# Substitutions in a nanobody against a Prevotella periplasmic protein

A tyrosine on a helix was the only aromatic residue in the target site, a mostly helical surface where nonpolar side chains lay among acidic and basic ones. The target was a periplasmic protein from Prevotella, possibly a single domain of it, and the binder was a nanobody. All structures and outcomes described here were computed, not measured.

Target sequence: MKKIVLTMVALLSMNLAYAGSGIAAPADEAKVYDMSVNYRKLGMCLGLDYDQMDAVEMIHKRFCDDMMEAAAAEKDKQEELLQKAVLRDLRYMRAVLDQRQYRKYQQLLNVTLRNRGLIK

Starting nanobody: QVQLQESGGGLVQAGDSLRLSCTTSGSISRFFLIGWFRQAPGEEREFGASIFRNGKTAYADSVKGRFTISRDNAKNTVYLQMNSLKAEDTAVYYCAALPPRRYADPPDLFYWGQGTQVTVSS

A model of the two together, with the target as the first chain:
């Protein structure tokens, strides 16, 4: 449990650690929406083959763009746009990942969003 | 510009079978995967089945064992054979294709068909 959580945090928190590193970044809403990852490490964590790697990178990069769009929106629209971005990302990932890979991706995403304060 | 055209939808009775077709305007083998999503009234569009370029298939739990996805590269067509249909299978069925990165259109990534209605009366 702890080992798996630390691995997930390391894979995604390369940018999380930057955002939460004690830099005086006040509630900088844009930084917490940055979902950038190291795709090679993500692929190794999920056990992706070559076609899955390319598809996951394409889908996740679109997700990153959607999240930055949510960050740039008016505050009263941000939660709606975030929810739409997450639902689209997971819908597409479900078509590309097998059930074990998808479940692990969901866990990683949920931990990241919760740690960023974007979901409860 | 990729075009996907679904056909084969219709009204059937519970327990019947139906075969959907999705024909592409270009070579089907260029896509990483082609699949079927479905959307019941008032619901989110949900994954049904997919077939990868390498022939591997995946199914949602709700359709596994009843639906079979297949393809015919010579006809640039993907099929969804739907057996033992239930009322809850009533939905608009959409064909979707994920192209390689060099052919992706950034706004949506997937190319979508117009949808074909499947209605299962009980």
């Amino acid at each position: 449990m702890k080992k798996i959580v630390l691995t997930m945090v390391a894979l995604l928190s390369m940018n999380l650690a930057y955002a939460g590193s004690g830099i005086a970044a006040p509630a900088d809403e844009a930084k917490v929406y940055d979902m950038s990852v190291n795709y090679r490490k993500l692929g190794m964590c999920l056990g992706l083959d070559y076609d899955q790697m390319d598809a996951v990178e394409m889908i996740h990069k679109r997700f990153c763009d959607d999240m930055m769009e949510a960050a740039a929106a008016e505050k009263d629209k941000q939660e709606e746009l975030l929810q739409k971005a997450v639902l689209r990302d997971l819908r597409y990932m479900r078509a590309v990942l097998d059930q074990r890979q998808y479940r692990k991706y969901q866990q990683l995403l949920n931990v990241t969003l919760r740690n960023r304060g974007l979901i409860k | 510009q990729v075009q996907l055209q679904e056909s084969g939808g219709g009204l059937v009775q519970a327990g019947d079978s139906l075969r959907l077709s999705c024909t592409t305007s270009g070579s089907i083998s260029r896509f990483f995967l082609i699949g079927w999503f479905r959307q019941a009234p008032g619901e989110e569009r949900e994954f049904g089945a997919s077939i990868f370029r390498n022939g591997k298939t995946a199914y949602a739990d709700s359709v596994k064992g009843r639906f079979t996805i297949s393809r015919d590269n010579a006809k640039n067509t993907v099929y969804l054979q739907m057996n033992s249909l239930k009322a809850e299978d009533t939905a608009v069925y959409y064909c979707a294709a994920l192209p390689p990165r060099r052919y992706a259109d950034p706004p949506d990534l997937f190319y979508w068909g117009q949808g074909t209605q499947v209605t299962v009366s009980s």

Numbering ran sequentially along each chain, without an antibody scheme. In the starting model, the binder's CDR3 loop lay across target Tyr92, Met58, Ile59 and Arg62. CDR1 touched target Asp54, Met58 and Val96, CDR2 reached target Asp49 and Asp51, and framework residues joined CDR2 along the target stretch from Arg91 to Val96.

## Trial 1: Ala104 to Leu

Grafting Ala104 to Leu onto the starting design left its predicted grip on the target about the same. In CDR3, alanine had only grazed target Met58, and leucine found no steady partner, so its extra nonpolar surface apparently went unused. Binder Leu109 gained contact with target Tyr92, but the substitution was not kept.

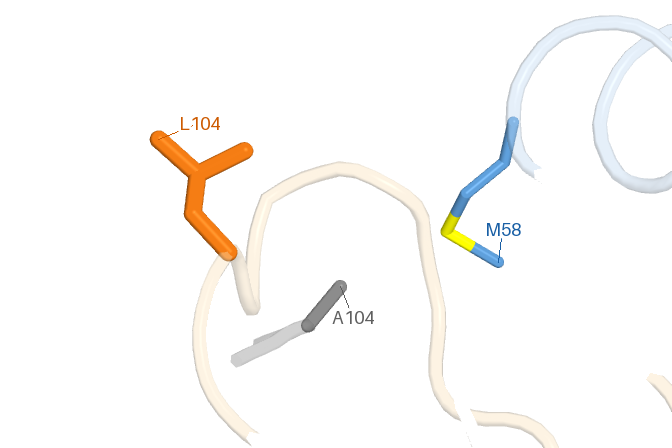
Binder Ala104 to Leu beside target Met58, with the old side chain gray, the new one orange and target residues blue. Dashes in these pictures mark polar contacts in a single prediction; the text counts only contacts that most of the models share.

## Trial 2: Arg53 to Ser and Pro100 to Ile

What Arg53 to Ser and Pro100 to Ile did to predicted binding, relative to the starting design, was essentially nothing. Serine gave up a CDR2 salt bridge to target Asp51, and isoleucine in CDR3 lost proline's faint contact with target Met58. The bridge may have been worth little, as is common for charge pairs exposed to water. Neither substitution was retained.

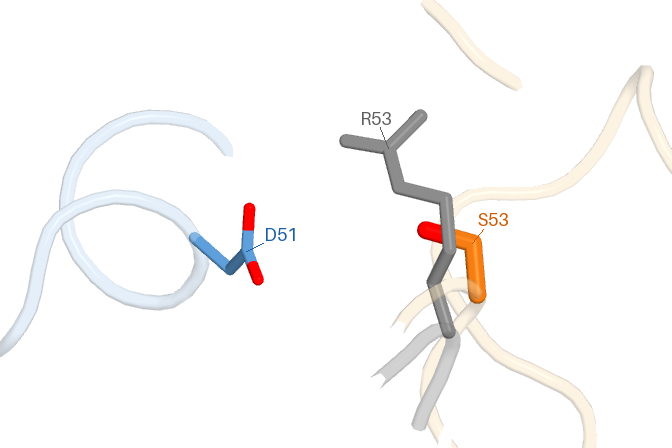
Binder Arg53 to Ser, with target Asp51.

## Trial 3: Phe110 to Gln

Predicted binding after Phe110 to Gln deteriorated sharply from that of the starting design. The CDR3 phenylalanine had rested against target Tyr92, whereas the glutamine variant could not be placed reliably, leaving its contacts unknown. A flexible, polar amide was probably a poor replacement for ring-against-ring packing. Phe110 stayed.

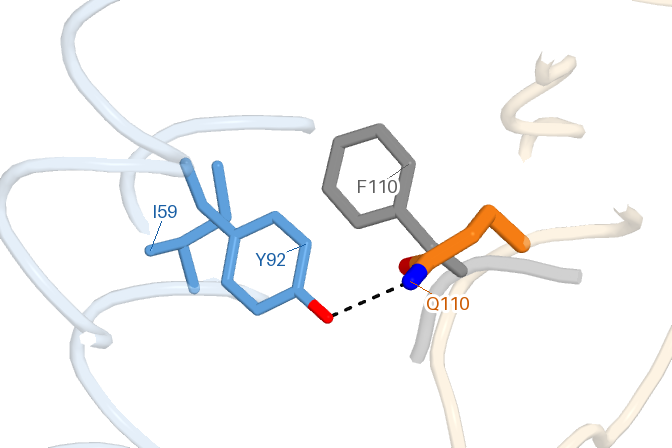
Binder Phe110 to Gln, with target Ile59 and Tyr92.

## Trial 4: Ala58 to Val

With Ala58 changed to Val, the modelled interface became stronger than in the starting design. This CDR2 alanine had made no lasting contact, but valine reached target Leu97, and binder Lys56 gained a hydrogen bond to target Gln52. The branched side chain plausibly covered nonpolar surface that a methyl group could not reach. This variant became the best design so far.

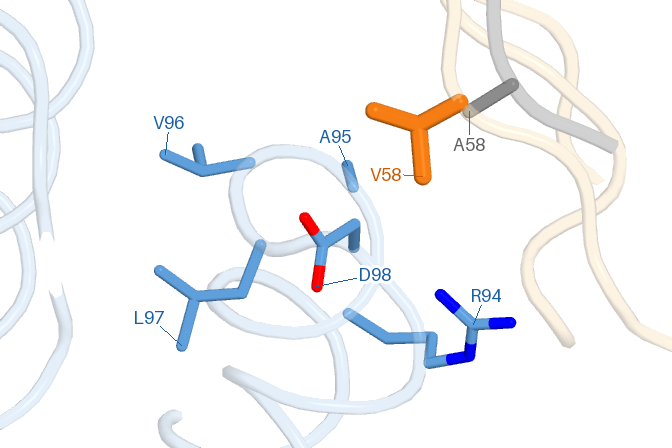
Binder Ala58 to Val, with target Arg94 through Asp98.

## Trial 5: Lys56 to Arg

Here Lys56 to Arg was examined, and predicted binding stayed level with the best design so far. Arginine preserved the CDR2 salt bridge to target Asp49 and lay against target Gln52, to which lysine had hydrogen-bonded. Hydrogen bonds from binder Asp61 to target Gln99 and from the binder's Asp108 backbone to target Tyr92 disappeared without evident cost. The two positive side chains seemed interchangeable, and lysine remained.

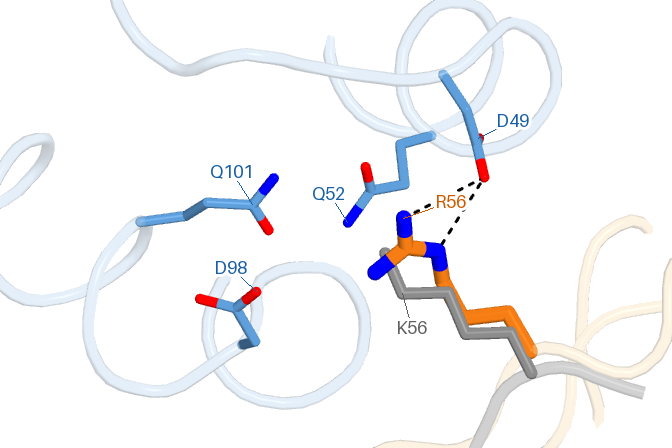
Binder Lys56 to Arg, with target Asp49, Gln52, Asp98 and Gln101.

## Trial 6: Phe32 to Trp and Leu33 to Phe

Carrying Phe32 to Trp and Leu33 to Phe, the binder was predicted to bind less well than the best design so far. Tryptophan kept contact with target Asp54 but exchanged target Met58 for Asp51, which binder Phe52 no longer touched. Phenylalanine added target Ala95 to leucine's contact with Val96. The bulkier CDR1 may have crowded its neighbors, although neither substitution was tested alone. Both were dropped.

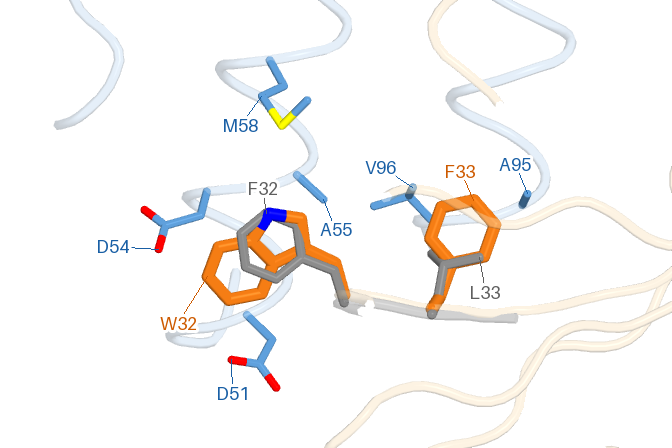
Binder Phe32 to Trp and Leu33 to Phe, with target Asp51, Asp54, Ala55, Met58, Ala95 and Val96.

## Trial 7: Pro100 to Gly and Asp105 to Glu

Grafting Pro100 to Gly and Asp105 to Glu onto the best design so far improved its predicted grip. Glycine lost proline's light touch on target Met58, while glutamate settled against that methionine, where aspartate had lacked a stable partner. Binder Arg101 also gained a salt bridge to target Asp54. A freer backbone and a longer side chain may have helped CDR3 fit, but their shares could not be separated. Both were carried forward.

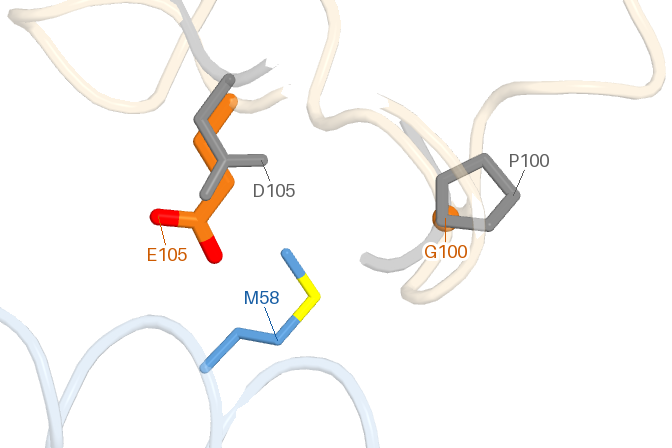
Binder Pro100 to Gly and Asp105 to Glu, with target Met58.

## Trial 8: Asn54 to Tyr and Phe110 to His

What Asn54 to Tyr and Phe110 to His did to predicted binding was reduce it greatly from the best design so far. In CDR2, tyrosine replaced asparagine's hydrogen bond to target Asp51 with simple packing, while histidine still met target Tyr92. Binder Phe32 gained target Ala55, but binder Glu105 left target Met58, and salt bridges from binder Glu44 to target Arg91 and binder Asp108 to target Arg88 broke. The smaller, more polar ring at 110, the lost hydrogen bond, or both could have been responsible. The pair was discarded.

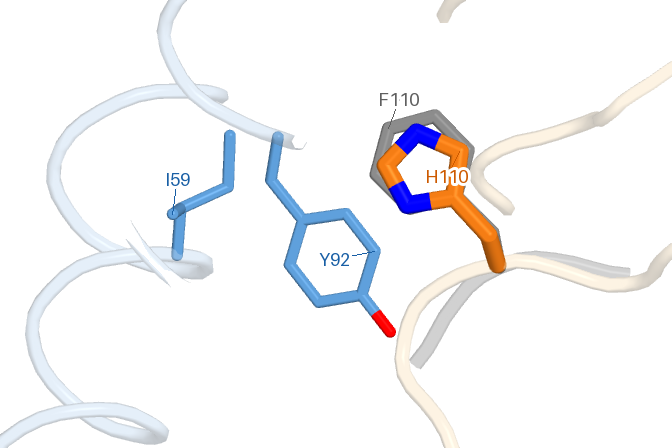
Binder Phe110 to His, with target Ile59 and Tyr92.

## Trial 9: Lys56 to Arg

Predicted binding after Lys56 to Arg, now alongside binder Gly100 and Glu105, remained comparable to the best design so far. Like lysine, arginine paired with target Asp49 and leaned on target Gln52, though it lacked the hydrogen bond to the latter. The guanidinium group again seemed to offer no advantage, and lysine stayed.

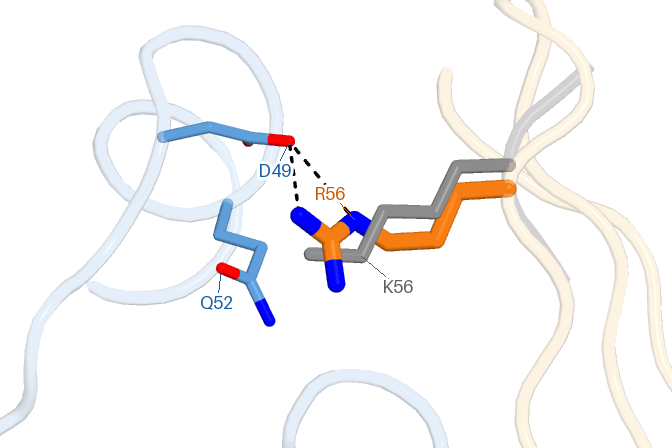
Binder Lys56 to Arg, with target Asp49 and Gln52.

## Trial 10: Asp108 to Lys and Leu109 to Tyr

Under Asp108 to Lys and Leu109 to Tyr, the modelled interface became much weaker than in the best design so far. The CDR3 aspartate had formed a salt bridge with target Arg88 and hydrogen bonds with target Tyr92, whereas lysine merely brushed target Arg62. Leucine had nestled among target Met58, Ile59, Arg62 and Tyr92, of which tyrosine kept only Arg62. A positive charge near arginines and an oversized ring in leucine's niche were both plausible causes. Neither substitution was kept.

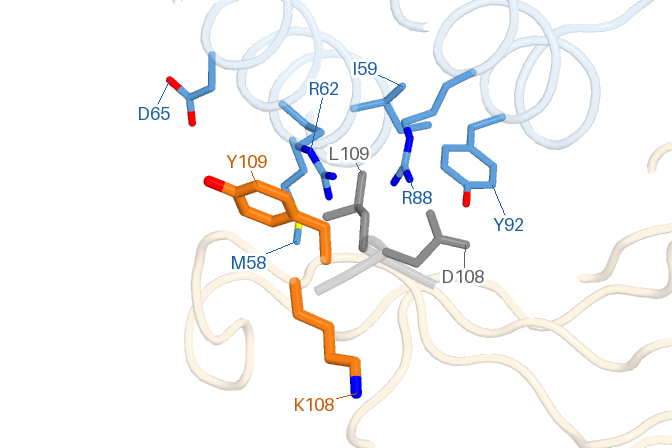
Binder Asp108 to Lys and Leu109 to Tyr, with target Met58, Ile59, Arg62, Asp65, Arg88 and Tyr92.

## Trial 11: Phe32 to Ser

Here Phe32 to Ser was examined, and predicted binding was enhanced over the best design so far. Phenylalanine had lain against target Asp54 and Met58. Serine made no persistent contact, while neighboring binder Leu33 gained target Ala95. These contacts did not readily explain the gain, though removing a large ring beside a carboxylate may have let CDR1 settle. Ser32 was carried forward.

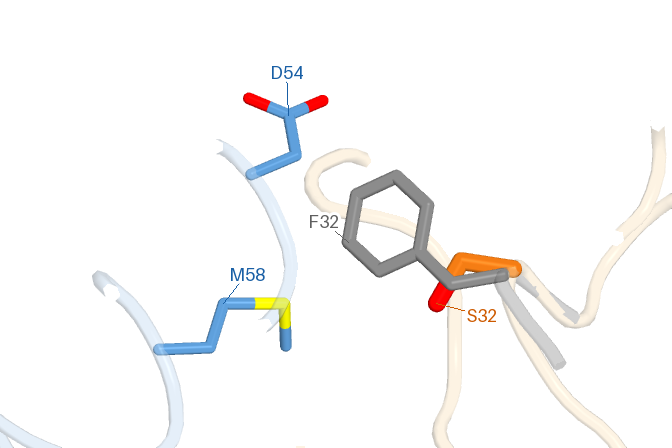
Binder Phe32 to Ser, with target Asp54 and Met58.

## Trial 12: Phe52 to Ile

Carrying Phe52 to Ile, the binder was essentially unchanged in predicted binding from the best design so far. Isoleucine held on to target Asp51 and Val96 but lost Gln52. Target Asp49 traded its salt bridge with binder Lys56 for a hydrogen bond with binder Asn54, and binder Leu98 gained target Ile59. An aromatic ring thus seemed dispensable at this CDR2 position, but Phe52 remained.

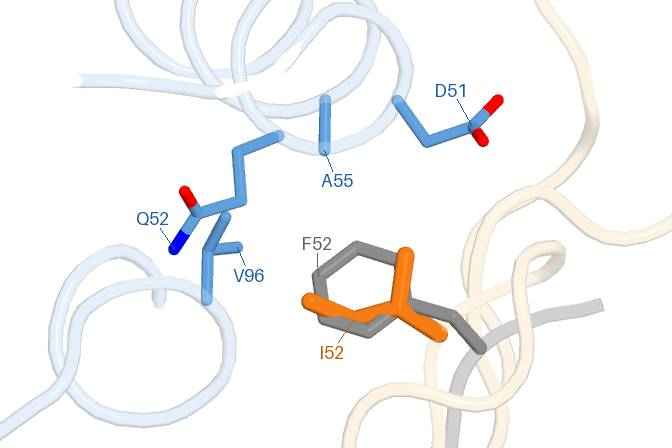
Binder Phe52 to Ile, with target Asp51, Gln52, Ala55 and Val96.

## Trial 13: Val58 to Phe

Grafting Val58 to Phe onto the best design so far left its predicted grip much as it was. Valine by now only skimmed target Arg94 through Asp98. Phenylalanine made fuller contact with target Val96, Leu97 and Asp98, but binder Lys56 lost its hydrogen bond to target Gln52. Gain and loss may have cancelled, and valine was retained.

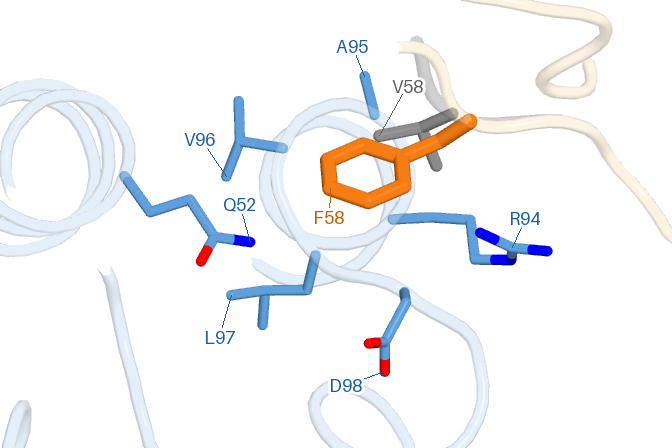
Binder Val58 to Phe, with target Gln52 and Arg94 through Asp98.

## Trial 14: Leu33 to Gly and Phe110 to Tyr

The effect of Leu33 to Gly and Phe110 to Tyr, relative to the best design so far, was a large fall in predicted binding. Glycine lost leucine's contact with target Ala95, while tyrosine stayed against target Tyr92. Binder Glu105 and Leu109 both let go of target Arg62, and binder Phe52 left target Asp51. A cavity at 33 or a poorly accommodated hydroxyl at 110 might have unsettled the interface. Both substitutions were dropped.

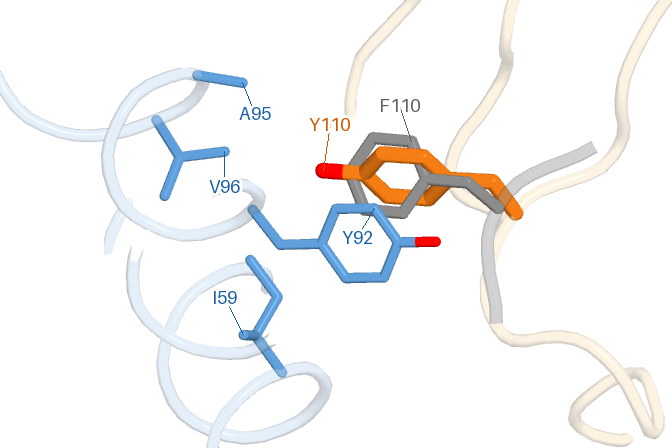
Binder Phe110 to Tyr, with target Ile59, Tyr92, Ala95 and Val96.

## Trial 15: Ser50 to Pro and Leu109 to Glu

Predicted binding after Ser50 to Pro and Leu109 to Glu fell far below that of the best design so far. Proline could not donate the CDR2 serine's hydrogen bond to the backbone of target Ala95, and glutamate reduced leucine's broad packing to a glancing contact with target Met58. The binder shifted, bringing its Ser32 onto target Asp51 and Asp54 and pulling its Phe37 and Glu44 off target Arg91. The missing hydrogen bond or the cost of burying a charge could have driven the shift. Neither substitution was retained.

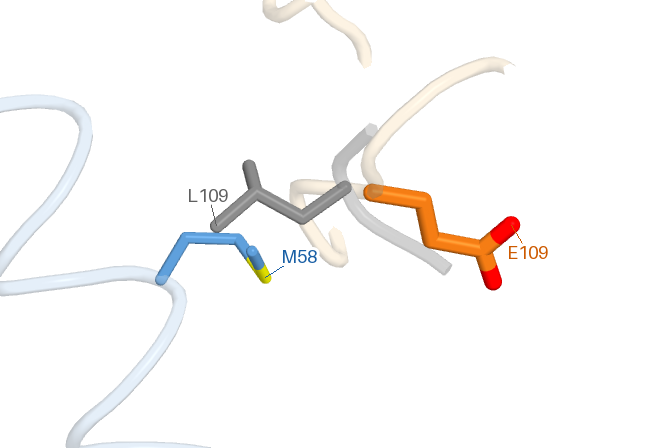
Binder Leu109 to Glu, with target Met58 and the old binder laid onto the new pose.

## Trial 16: Glu105 to Leu and Asp108 to Glu

Under Glu105 to Leu and Asp108 to Glu, the modelled interface became neither clearly stronger nor weaker than in the best design so far. Leucine lost a salt bridge to target Arg62 and most of the contact with target Met58, which binder Leu109 also left. Glu108 kept the backbone hydrogen bond to target Tyr92, but not the side-chain one or the bridge to target Arg88. The contacts did not explain so mild a result, unless those interactions were worth little. The pair was not kept.

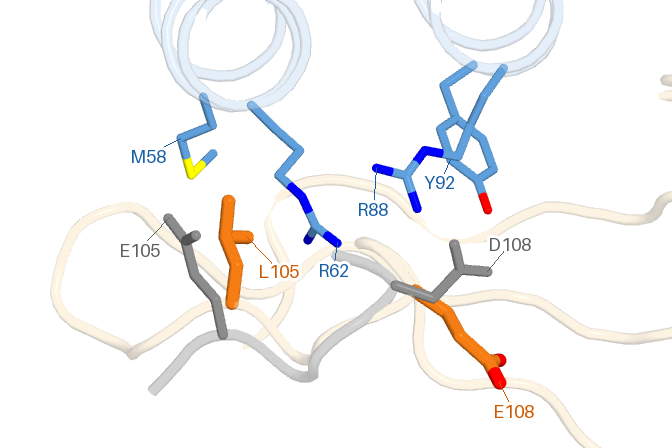
Binder Glu105 to Leu and Asp108 to Glu, with target Met58, Arg62, Arg88 and Tyr92.

## Trial 17: Leu98 to Ser

Here Leu98 to Ser was examined, and predicted binding was diminished relative to the best design so far. The CDR3 leucine had covered target Ala55 and Met58, which serine scarcely reached. Binder Leu33 and Phe37 also lost target Ala95 and Arg91, respectively. New contacts, including binder Pro99 with target Met58 and a salt bridge from binder Arg53 to target Asp51, apparently could not replace the nonpolar packing. Leu98 stayed.

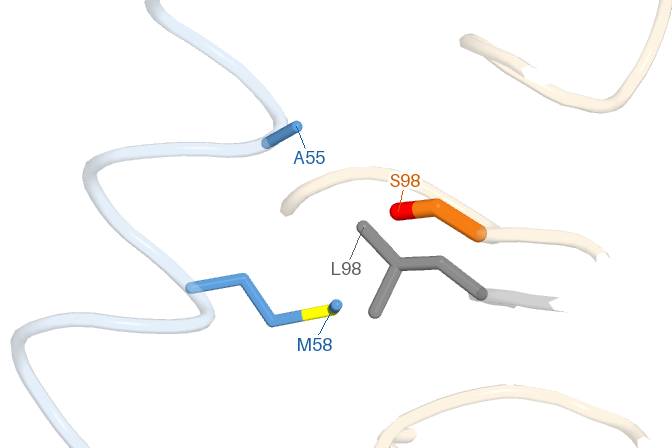
Binder Leu98 to Ser, with target Ala55 and Met58.

## The resulting design

The best design overall came from trial 11 and combined Phe32 to Ser, Ala58 to Val, Pro100 to Gly and Asp105 to Glu. It was predicted to bind far better than the starting nanobody, and its interface was modelled with confidence.

Final sequence: QVQLQESGGGLVQAGDSLRLSCTTSGSISRFSLIGWFRQAPGEEREFGASIFRNGKTVYADSVKGRFTISRDNAKNTVYLQMNSLKAEDTAVYYCAALPGRRYAEPPDLFYWGQGTQVTVSS

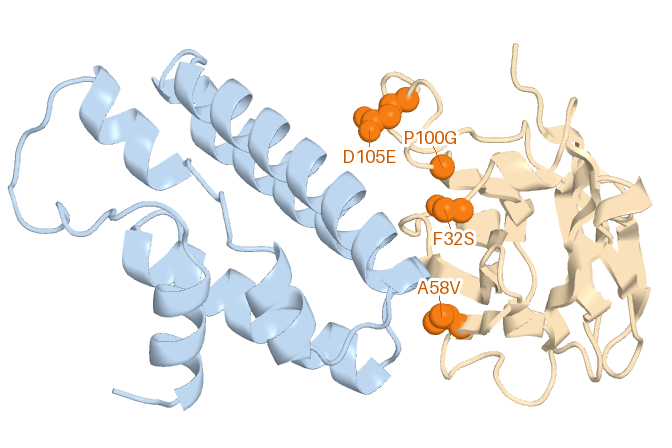
The whole final complex, with the target pale blue, the binder pale orange and side chains that differ from the start as orange spheres.

## What this target wanted from a binder

The predictions favored nonpolar CDR3 side chains over target Ala55, Met58, Ile59 and Tyr92. Single substitutions supported phenylalanine at binder position 110 and leucine at 98, while support for leucine at 109 came only from paired changes. Around this core, binder Leu33, Phe37, Phe47 and Ser50 met target Ala95, although the two framework phenylalanines were never varied.

Elsewhere on the binder, the models preferred a small serine to phenylalanine at 32, a nonpolar residue larger than alanine at 58, and Gly100 together with Glu105. They accepted Phe or Ile at 52, Lys or Arg at 56, and Asp or Glu at 108, and several salt bridges came and went with little effect.

The predictions argued against polar replacements for binder Leu98 and Phe110. With less certainty about the individual causes, they also disfavored enlarging binder positions 32 and 33 together, glycine at 33, proline at 50, tyrosine at 54, a positive charge at 108, and a charge or bulky ring at 109.